MraZ is a bacterial transcriptional regulator, and the version targeted here comes from Eubacteriales. The site is largely helical, with hydrophobic residues lying among charged and polar ones, and also takes in neighboring strands and loops.

Target sequence: MFIGTYQHNIDAKGRVIIPAKFREELGDSFYVTKGLNNCLFVLSAEQWSLFLEKLSSQPISKATNIARFFCAGAAEAVPNAQGRVLIPDTLRKYANLDKDVTVIGSGNRVEIWNTDSWNDYLSAQNQSSILDAMELLGI

The starting design is a 64-residue minibinder for which no pose can be confidently assigned.

Starting sequence: SEEEEASLTEDDVEEAIVILRVLALDRIVRRIERRARSRRRLAYDARIYLRAEFGDALEQIRRQ

Predicted structure:
Amino acid sequence: MFIGTYQHNIDAKGRVIIPAKFREELGDSFYVTKGLNNCLFVLSAEQWSLFLEKLSSQPISKATNIARFFCAGAAEAVPNAQGRVLIPDTLRKYANLDKDVTVIGSGNRVEIWNTDSWNDYLSAQNQSSILDAMELLGI
Amino acid sequence: SEEEEASLTEDDVEEAIVILRVLALDRIVRRIERRARSRRRLAYDARIYLRAEFGDALEQIRRQ
Repeated sequence: MFIGTYQHNIDAKGRVIIPAKFREELGDSFYVTKGLNNCLFVLSAEQWSLFLEKLSSQPISKATNIARFFCAGAAEAVPNAQGRVLIPDTLRKYANLDKDVTVIGSGNRVEIWNTDSWNDYLSAQNQSSILDAMELLGI
Repeated sequence: SEEEEASLTEDDVEEAIVILRVLALDRIVRRIERRARSRRRLAYDARIYLRAEFGDALEQIRRQ
């Protein structure tokens, strides 16, 4: 279970700190891929394997675009001694990671956002849409 | 809206559910399936959740 919001930077080499609290659950290596809303998803090896298993259980005609979106650019990440992971250039461009980075826990995964994009997302979030989703969940 | 719900195709229905299941949101899928009276309503409810959580997720994936 990943919870919380952390403000960090991307360094000149393209590395981002993954908070120690998240690294404890992510393990010694994990996967970084395109997320939705032009963020990055960070998945433990276990969560990545579950994701791939669920994809393979779907009809190919339904899963092809989903697989291309998430799998084609995915990279294994191994943090250095300081907890920094290198974000490949293609993923940095997709998520517009240039300076300020926001790292969040989103339940089953970690997400890496451009900080301005994260703030814009929060500002644009429609309370009515959230309330509709909560009703579907029974909360 | 009922107008949006009425315009959904069977492919739209299956795509929304597949995205939720692949994103490890099976609990949400089960909740929506239990509440929905039809597959069209099920897809509409799944799209509401996807939009609230992921914005234009379907459009992002389809553009690939």

All structures and changes in binding described here come from computation, not from laboratory measurement. Each round edits the binder and compares the result with the working design, the best one so far.

## Round 1: position 15

Changing glutamate 15 to tryptophan is strongly favored by the calculation. The binder now has a defined pose, with Trp15, in its second helix, resting against the target's Lys62, Asn65 and Ile66. The broad indole ring probably covers isoleucine and the hydrocarbon stem of lysine better than a carboxylate can. This becomes the working design.

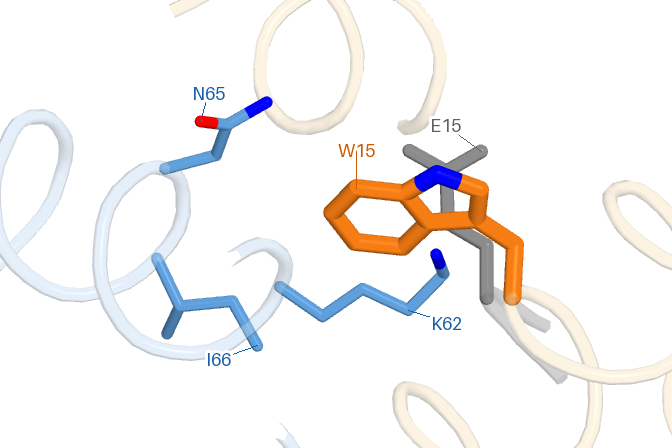
Glutamate 15 to tryptophan beside target Lys62, Asn65 and Ile66, with the old side chain gray, the new one orange and target residues blue. Dashes in these pictures mark polar contacts in a single prediction; the description keeps to bonds found in a majority of the models.

## Round 2: positions 54, 57 and 64

Phenylalanine 54 to valine, alanine 57 to leucine and glutamine 64 to tryptophan are together strongly disfavored. Beforehand, Phe54 and Ala57 both meet target Leu36, while Gln64 lies against target Asn65 and Phe69. Afterward no reliable pose remains, so the edits cannot be separated.

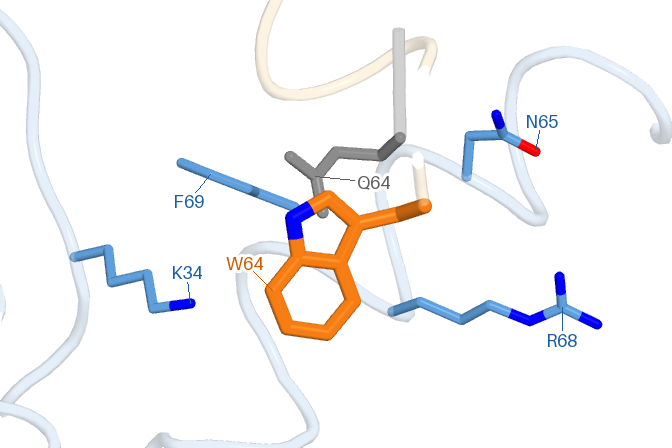
Glutamine 64 to tryptophan, with target Lys34, Asn65, Arg68 and Phe69.

## Round 3: positions 14, 45 and 48

The calculation strongly disfavors glutamate 14 to lysine, aspartate 45 to glutamate and isoleucine 48 to valine. Lys14 puts a like charge beside target Lys62, ending a salt bridge. In the fourth helix, Glu45 only grazes target Leu136, and the shorter Val48 loses its hold on target Asp132 and Leu136. Any of these could contribute.

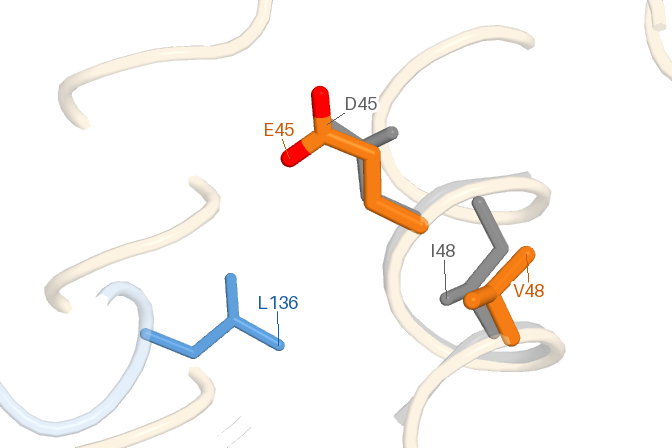
Isoleucine 48 to valine and aspartate 45 to glutamate near target Leu136, with the old binder overlaid on the new pose.

## Round 4: positions 22, 26 and 35

Valine 22 to alanine, aspartate 26 to serine and arginine 35 to tyrosine are strongly disfavored as a set. Val22 nestles among target Phe51, Lys54, Leu55, Gln58 and Ile66, whereas alanine reaches only Phe51. Ser26 gives up a salt bridge to target Lys54, and Tyr35 trades a hydrogen bond to the target's Leu136 backbone for one to Asp132. The pose also moves.

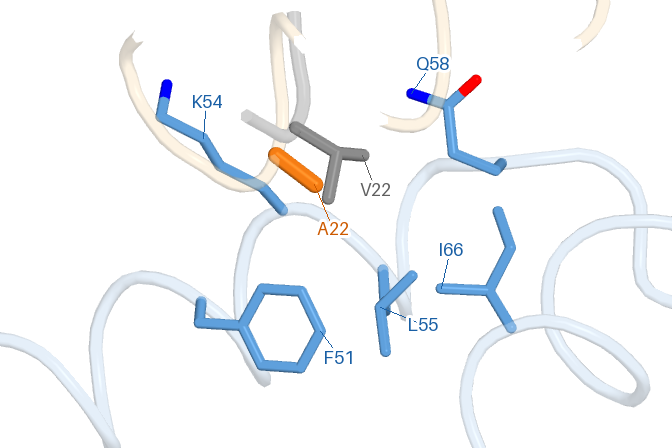
Valine 22 to alanine, with target Phe51, Lys54, Leu55, Gln58 and Ile66.

## Round 5: positions 19, 28 and 61

Combining isoleucine 19 to methionine, isoleucine 28 to valine and isoleucine 61 to asparagine is strongly disfavored. Met19 keeps contact with target Ile66, but Val28 hardly reaches target Leu137. Ile61, in the fifth helix, lies against target Leu36, Ile66, Phe69 and Phe70. Polar asparagine largely withdraws from this oily patch, a plausible cost.

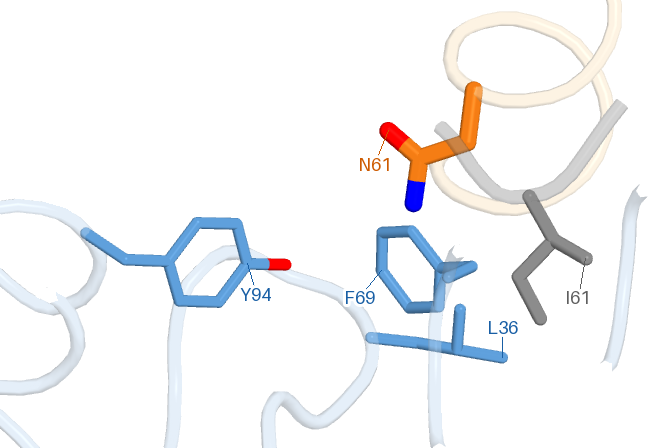
Isoleucine 61 to asparagine near target Leu36, Phe69 and Tyr94, with the old binder overlaid on the new pose.

## Round 6: positions 18, 28 and 61

The calculation disfavors valine 18 to isoleucine, isoleucine 28 to valine and isoleucine 61 to leucine. Ile18 adds contact with target Pro59, but Val28 again slips from target Leu137. Leu61 retains most of the hydrophobic patch while missing target Ile66, so shape may matter as well as oiliness.

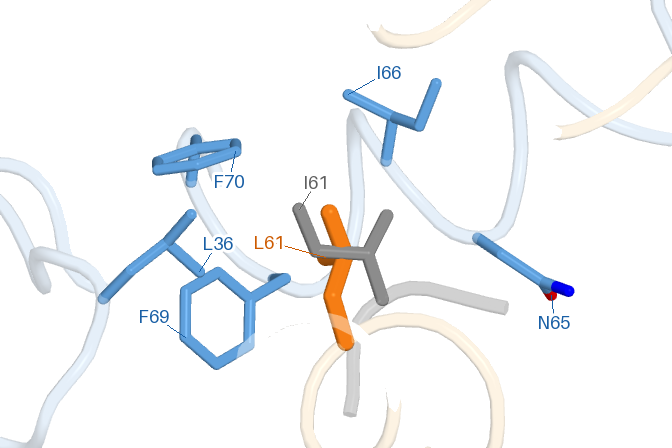
Isoleucine 61 to leucine, with target Leu36, Asn65, Ile66, Phe69 and Phe70.

## Round 7: positions 18, 23 and 60

Valine 18 to glutamate, leucine 23 to tyrosine and glutamine 60 to isoleucine are strongly disfavored. The original residues touch target Gln58 and Lys62 (Val18), Phe70 (Leu23) and Phe69 (Gln60). With charge, bulk and polarity all altered, the pose becomes uncertain and no single cause stands out.

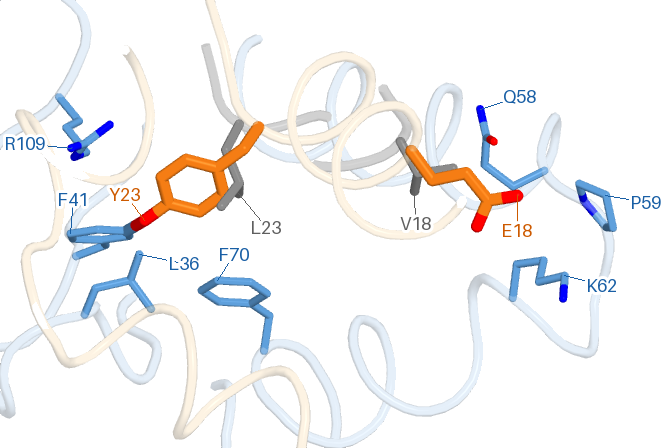
Leucine 23 to tyrosine and valine 18 to glutamate, with target residues including Gln58, Lys62 and Phe70.

## Round 8: position 57

Alanine 57 to valine is disfavored by the calculation. Alanine fits against target Leu36 and Asn37, while valine keeps only Leu36, and the salt bridge from binder Glu53 to target Arg109 disappears. A branched side chain may be awkward at this close approach.

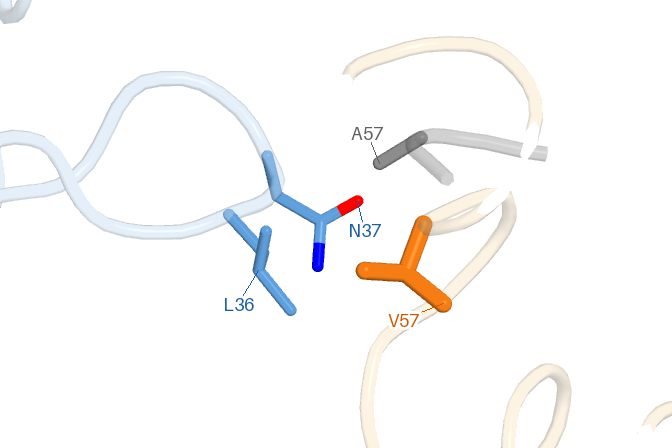
Alanine 57 to valine, with target Leu36 and Asn37.

## Round 9: positions 22, 53 and 63

Together, valine 22 to alanine, glutamate 53 to lysine and arginine 63 to leucine are strongly disfavored. No dependable pose survives. Shrinking the well-surrounded Val22 and reversing the charge facing target Arg109 are likelier causes than replacing Arg63, which only brushes target Asn65.

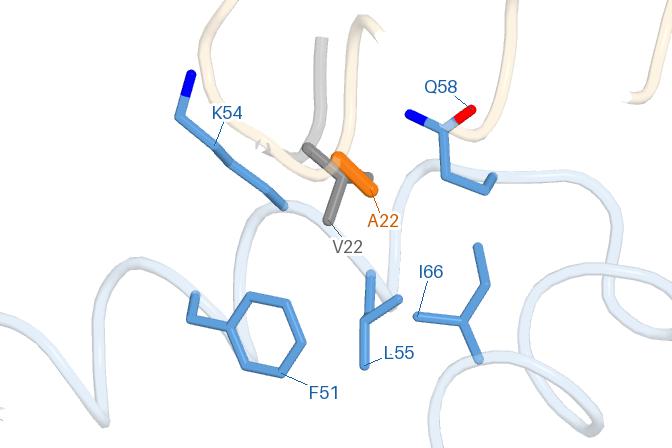
Valine 22 to alanine amid target Phe51, Lys54, Leu55, Gln58 and Ile66.

## Round 10: position 44

The calculation disfavors tyrosine 44 to arginine. Neither residue touches the target consistently, yet the pose shifts, and binder Arg31 loses its hydrogen bond to the target's Leu137 backbone. The effect seems indirect, perhaps acting through the binder's own fold.

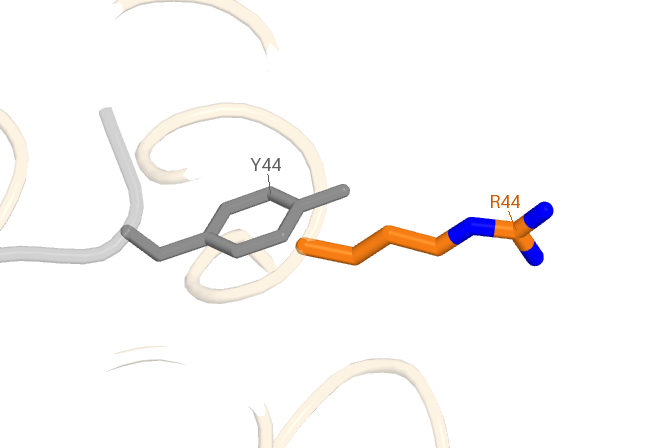
Tyrosine 44 to arginine, with the old binder overlaid on the new pose and no target residue close enough to draw.

## Round 11: position 54

Phenylalanine 54 to valine, now alone, is strongly disfavored. Valine still meets target Leu36, but binder Arg31 and Ile32 lose contacts with target Leu137, as does Leu25 with target Asn108. The large ring may help hold the binder's helices in position.

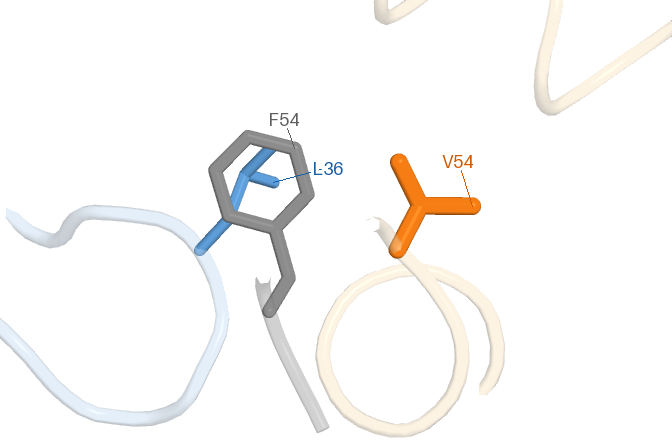
Phenylalanine 54 to valine near target Leu36, with the old binder overlaid on the new pose.

## Round 12: positions 35, 53 and 57

Arginine 35 to tyrosine, glutamate 53 to aspartate and alanine 57 to phenylalanine are disfavored. Phe57 reaches target Phe69 and Phe70 but leaves Asn37. Tyr35 has no lasting contact, and Asp53, though still acidic, makes no salt bridge to target Arg109, possibly for lack of length.

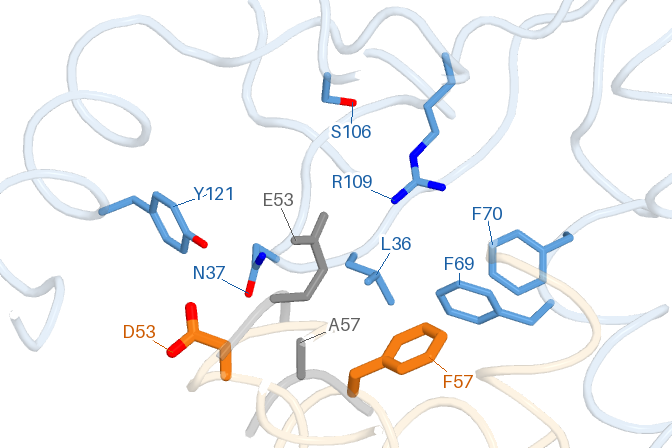
Alanine 57 to phenylalanine and glutamate 53 to aspartate, with target residues including Leu36, Asn37, Phe69, Phe70 and Arg109.

## Round 13: positions 9, 21 and 55

Threonine 9 to serine, arginine 21 to histidine and glycine 55 to arginine are favored by the calculation. Positions 9 and 21 remain marginal to the interface. Arg55 extends from a loop, where glycine had no stable contact, to hydrogen-bond with the target's Tyr121 backbone and lie along Tyr121 and Gln125. It is the likeliest contributor, though not tested alone. All three edits enter the working design.

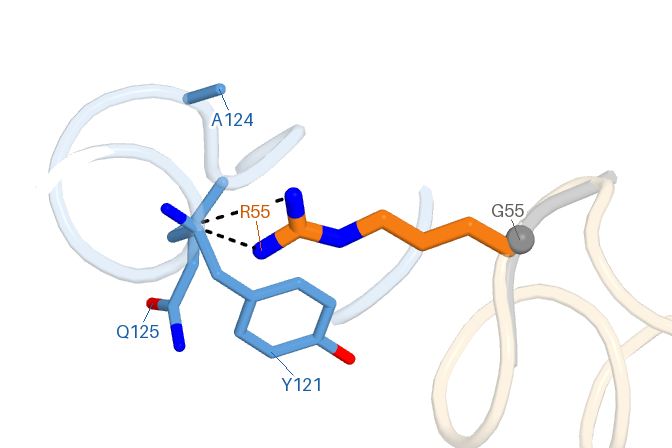
Glycine 55 to arginine, with target Tyr121, Ala124 and Gln125.

## Round 14: position 12

Aspartate 12 to glutamate is strongly disfavored. Neither side chain engages the target steadily. Elsewhere, binder Val18 and Val22 lose contacts and the salt bridge from Glu53 to target Arg109 breaks, but nothing local explains why.

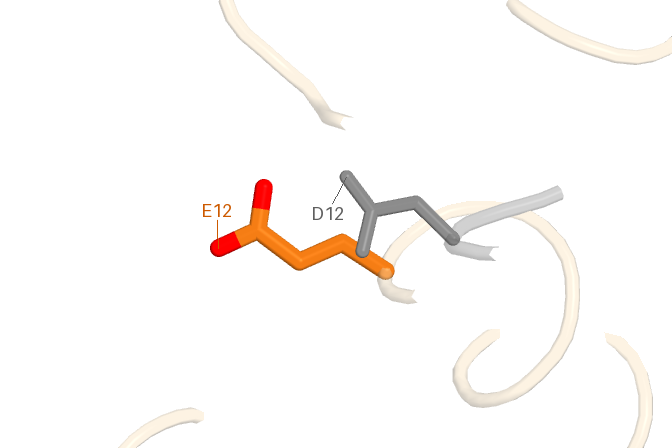
Aspartate 12 to glutamate, with no target residue near enough to draw.

## Round 15: positions 57, 60 and 61

The calculation strongly disfavors alanine 57 to leucine, glutamine 60 to isoleucine and isoleucine 61 to glutamine, and the pose is no longer well defined. In the working design, Gln60 hydrogen-bonds to target Asn38, Tyr94 and the Asn37 backbone, which an isoleucine side chain cannot do. The other edits enlarge a snug residue and make a hydrophobic contact polar.

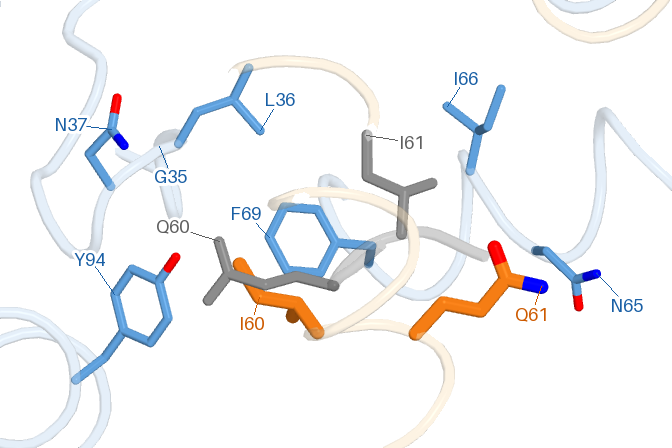
Glutamine 60 to isoleucine and isoleucine 61 to glutamine, with target residues including Leu36, Asn37, Phe69 and Tyr94.

## Round 16: positions 19, 25 and 49

Isoleucine 19 to leucine, leucine 25 to proline and tyrosine 49 to phenylalanine are favored. They keep their respective target partners, Ile66, Asn108 and Leu137, so the contacts leave the gain unexplained. Proline may stiffen its loop, and phenylalanine may suit a nonpolar neighbor. All three are kept.

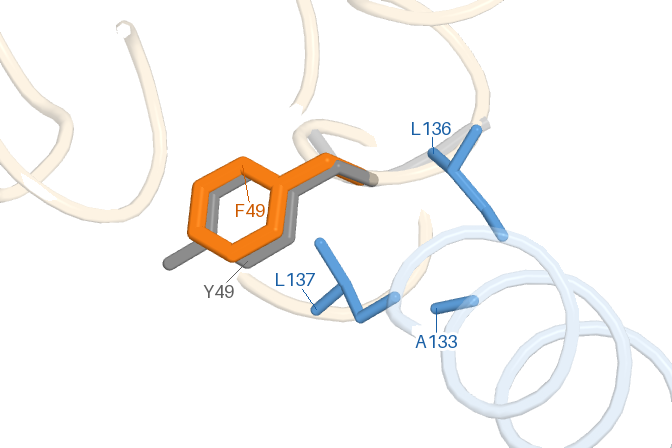
Tyrosine 49 to phenylalanine, with target Ala133, Leu136 and Leu137.

## What the target wants

The best design carries the edits of rounds 1, 13 and 16. It has a confidently predicted interface and is strongly favored over the start.

Final sequence: SEEEEASLSEDDVEWAIVLLHVLAPDRIVRRIERRARSRRRLAYDARIFLRAEFRDALEQIRRQ

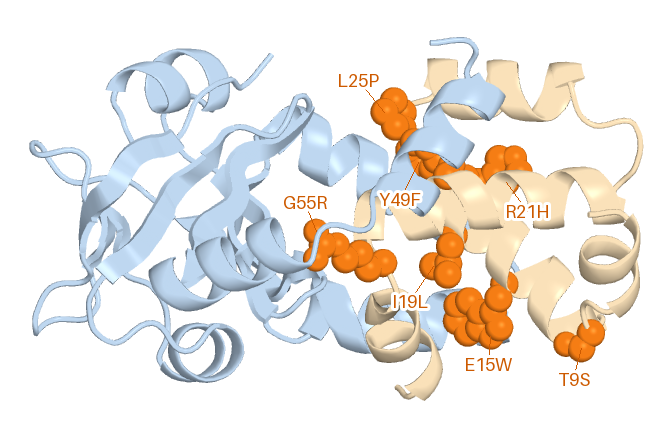
The final complex, with the target pale blue, the binder pale orange and side chains that differ from the start as orange spheres.

The predictions favor broad hydrophobic coverage. Binder Trp15 covers target Lys62, Asn65 and Ile66, while Val22 and Ile61 occupy the surface spanning target Phe51, Ile66, Phe69 and Phe70. Binder Phe54 and the small Ala57 meet target Leu36, and Ile28, Ile32, Ile48 and Phe49 gather around target Leu136 and Leu137.

The favored polar contacts pair binder Asp11 and Glu14 with target Lys62, Asp26 with target Lys54, and Glu53 with target Arg109. Binder Arg31, Arg35 and Arg55 hydrogen-bond to the target's backbone, and Gln60 links to target Asn37, Asn38 and Tyr94.

Single edits give the firmest predictions: keep tryptophan at 15, phenylalanine at 54 and alanine at 57, and do not assume that Asp12 or Tyr44 is free to change for lack of target contact. Combined edits argue more tentatively against shrinking 22 or 28, making 61 polar, making 60 nonpolar, or reversing the charges at 14 and 53.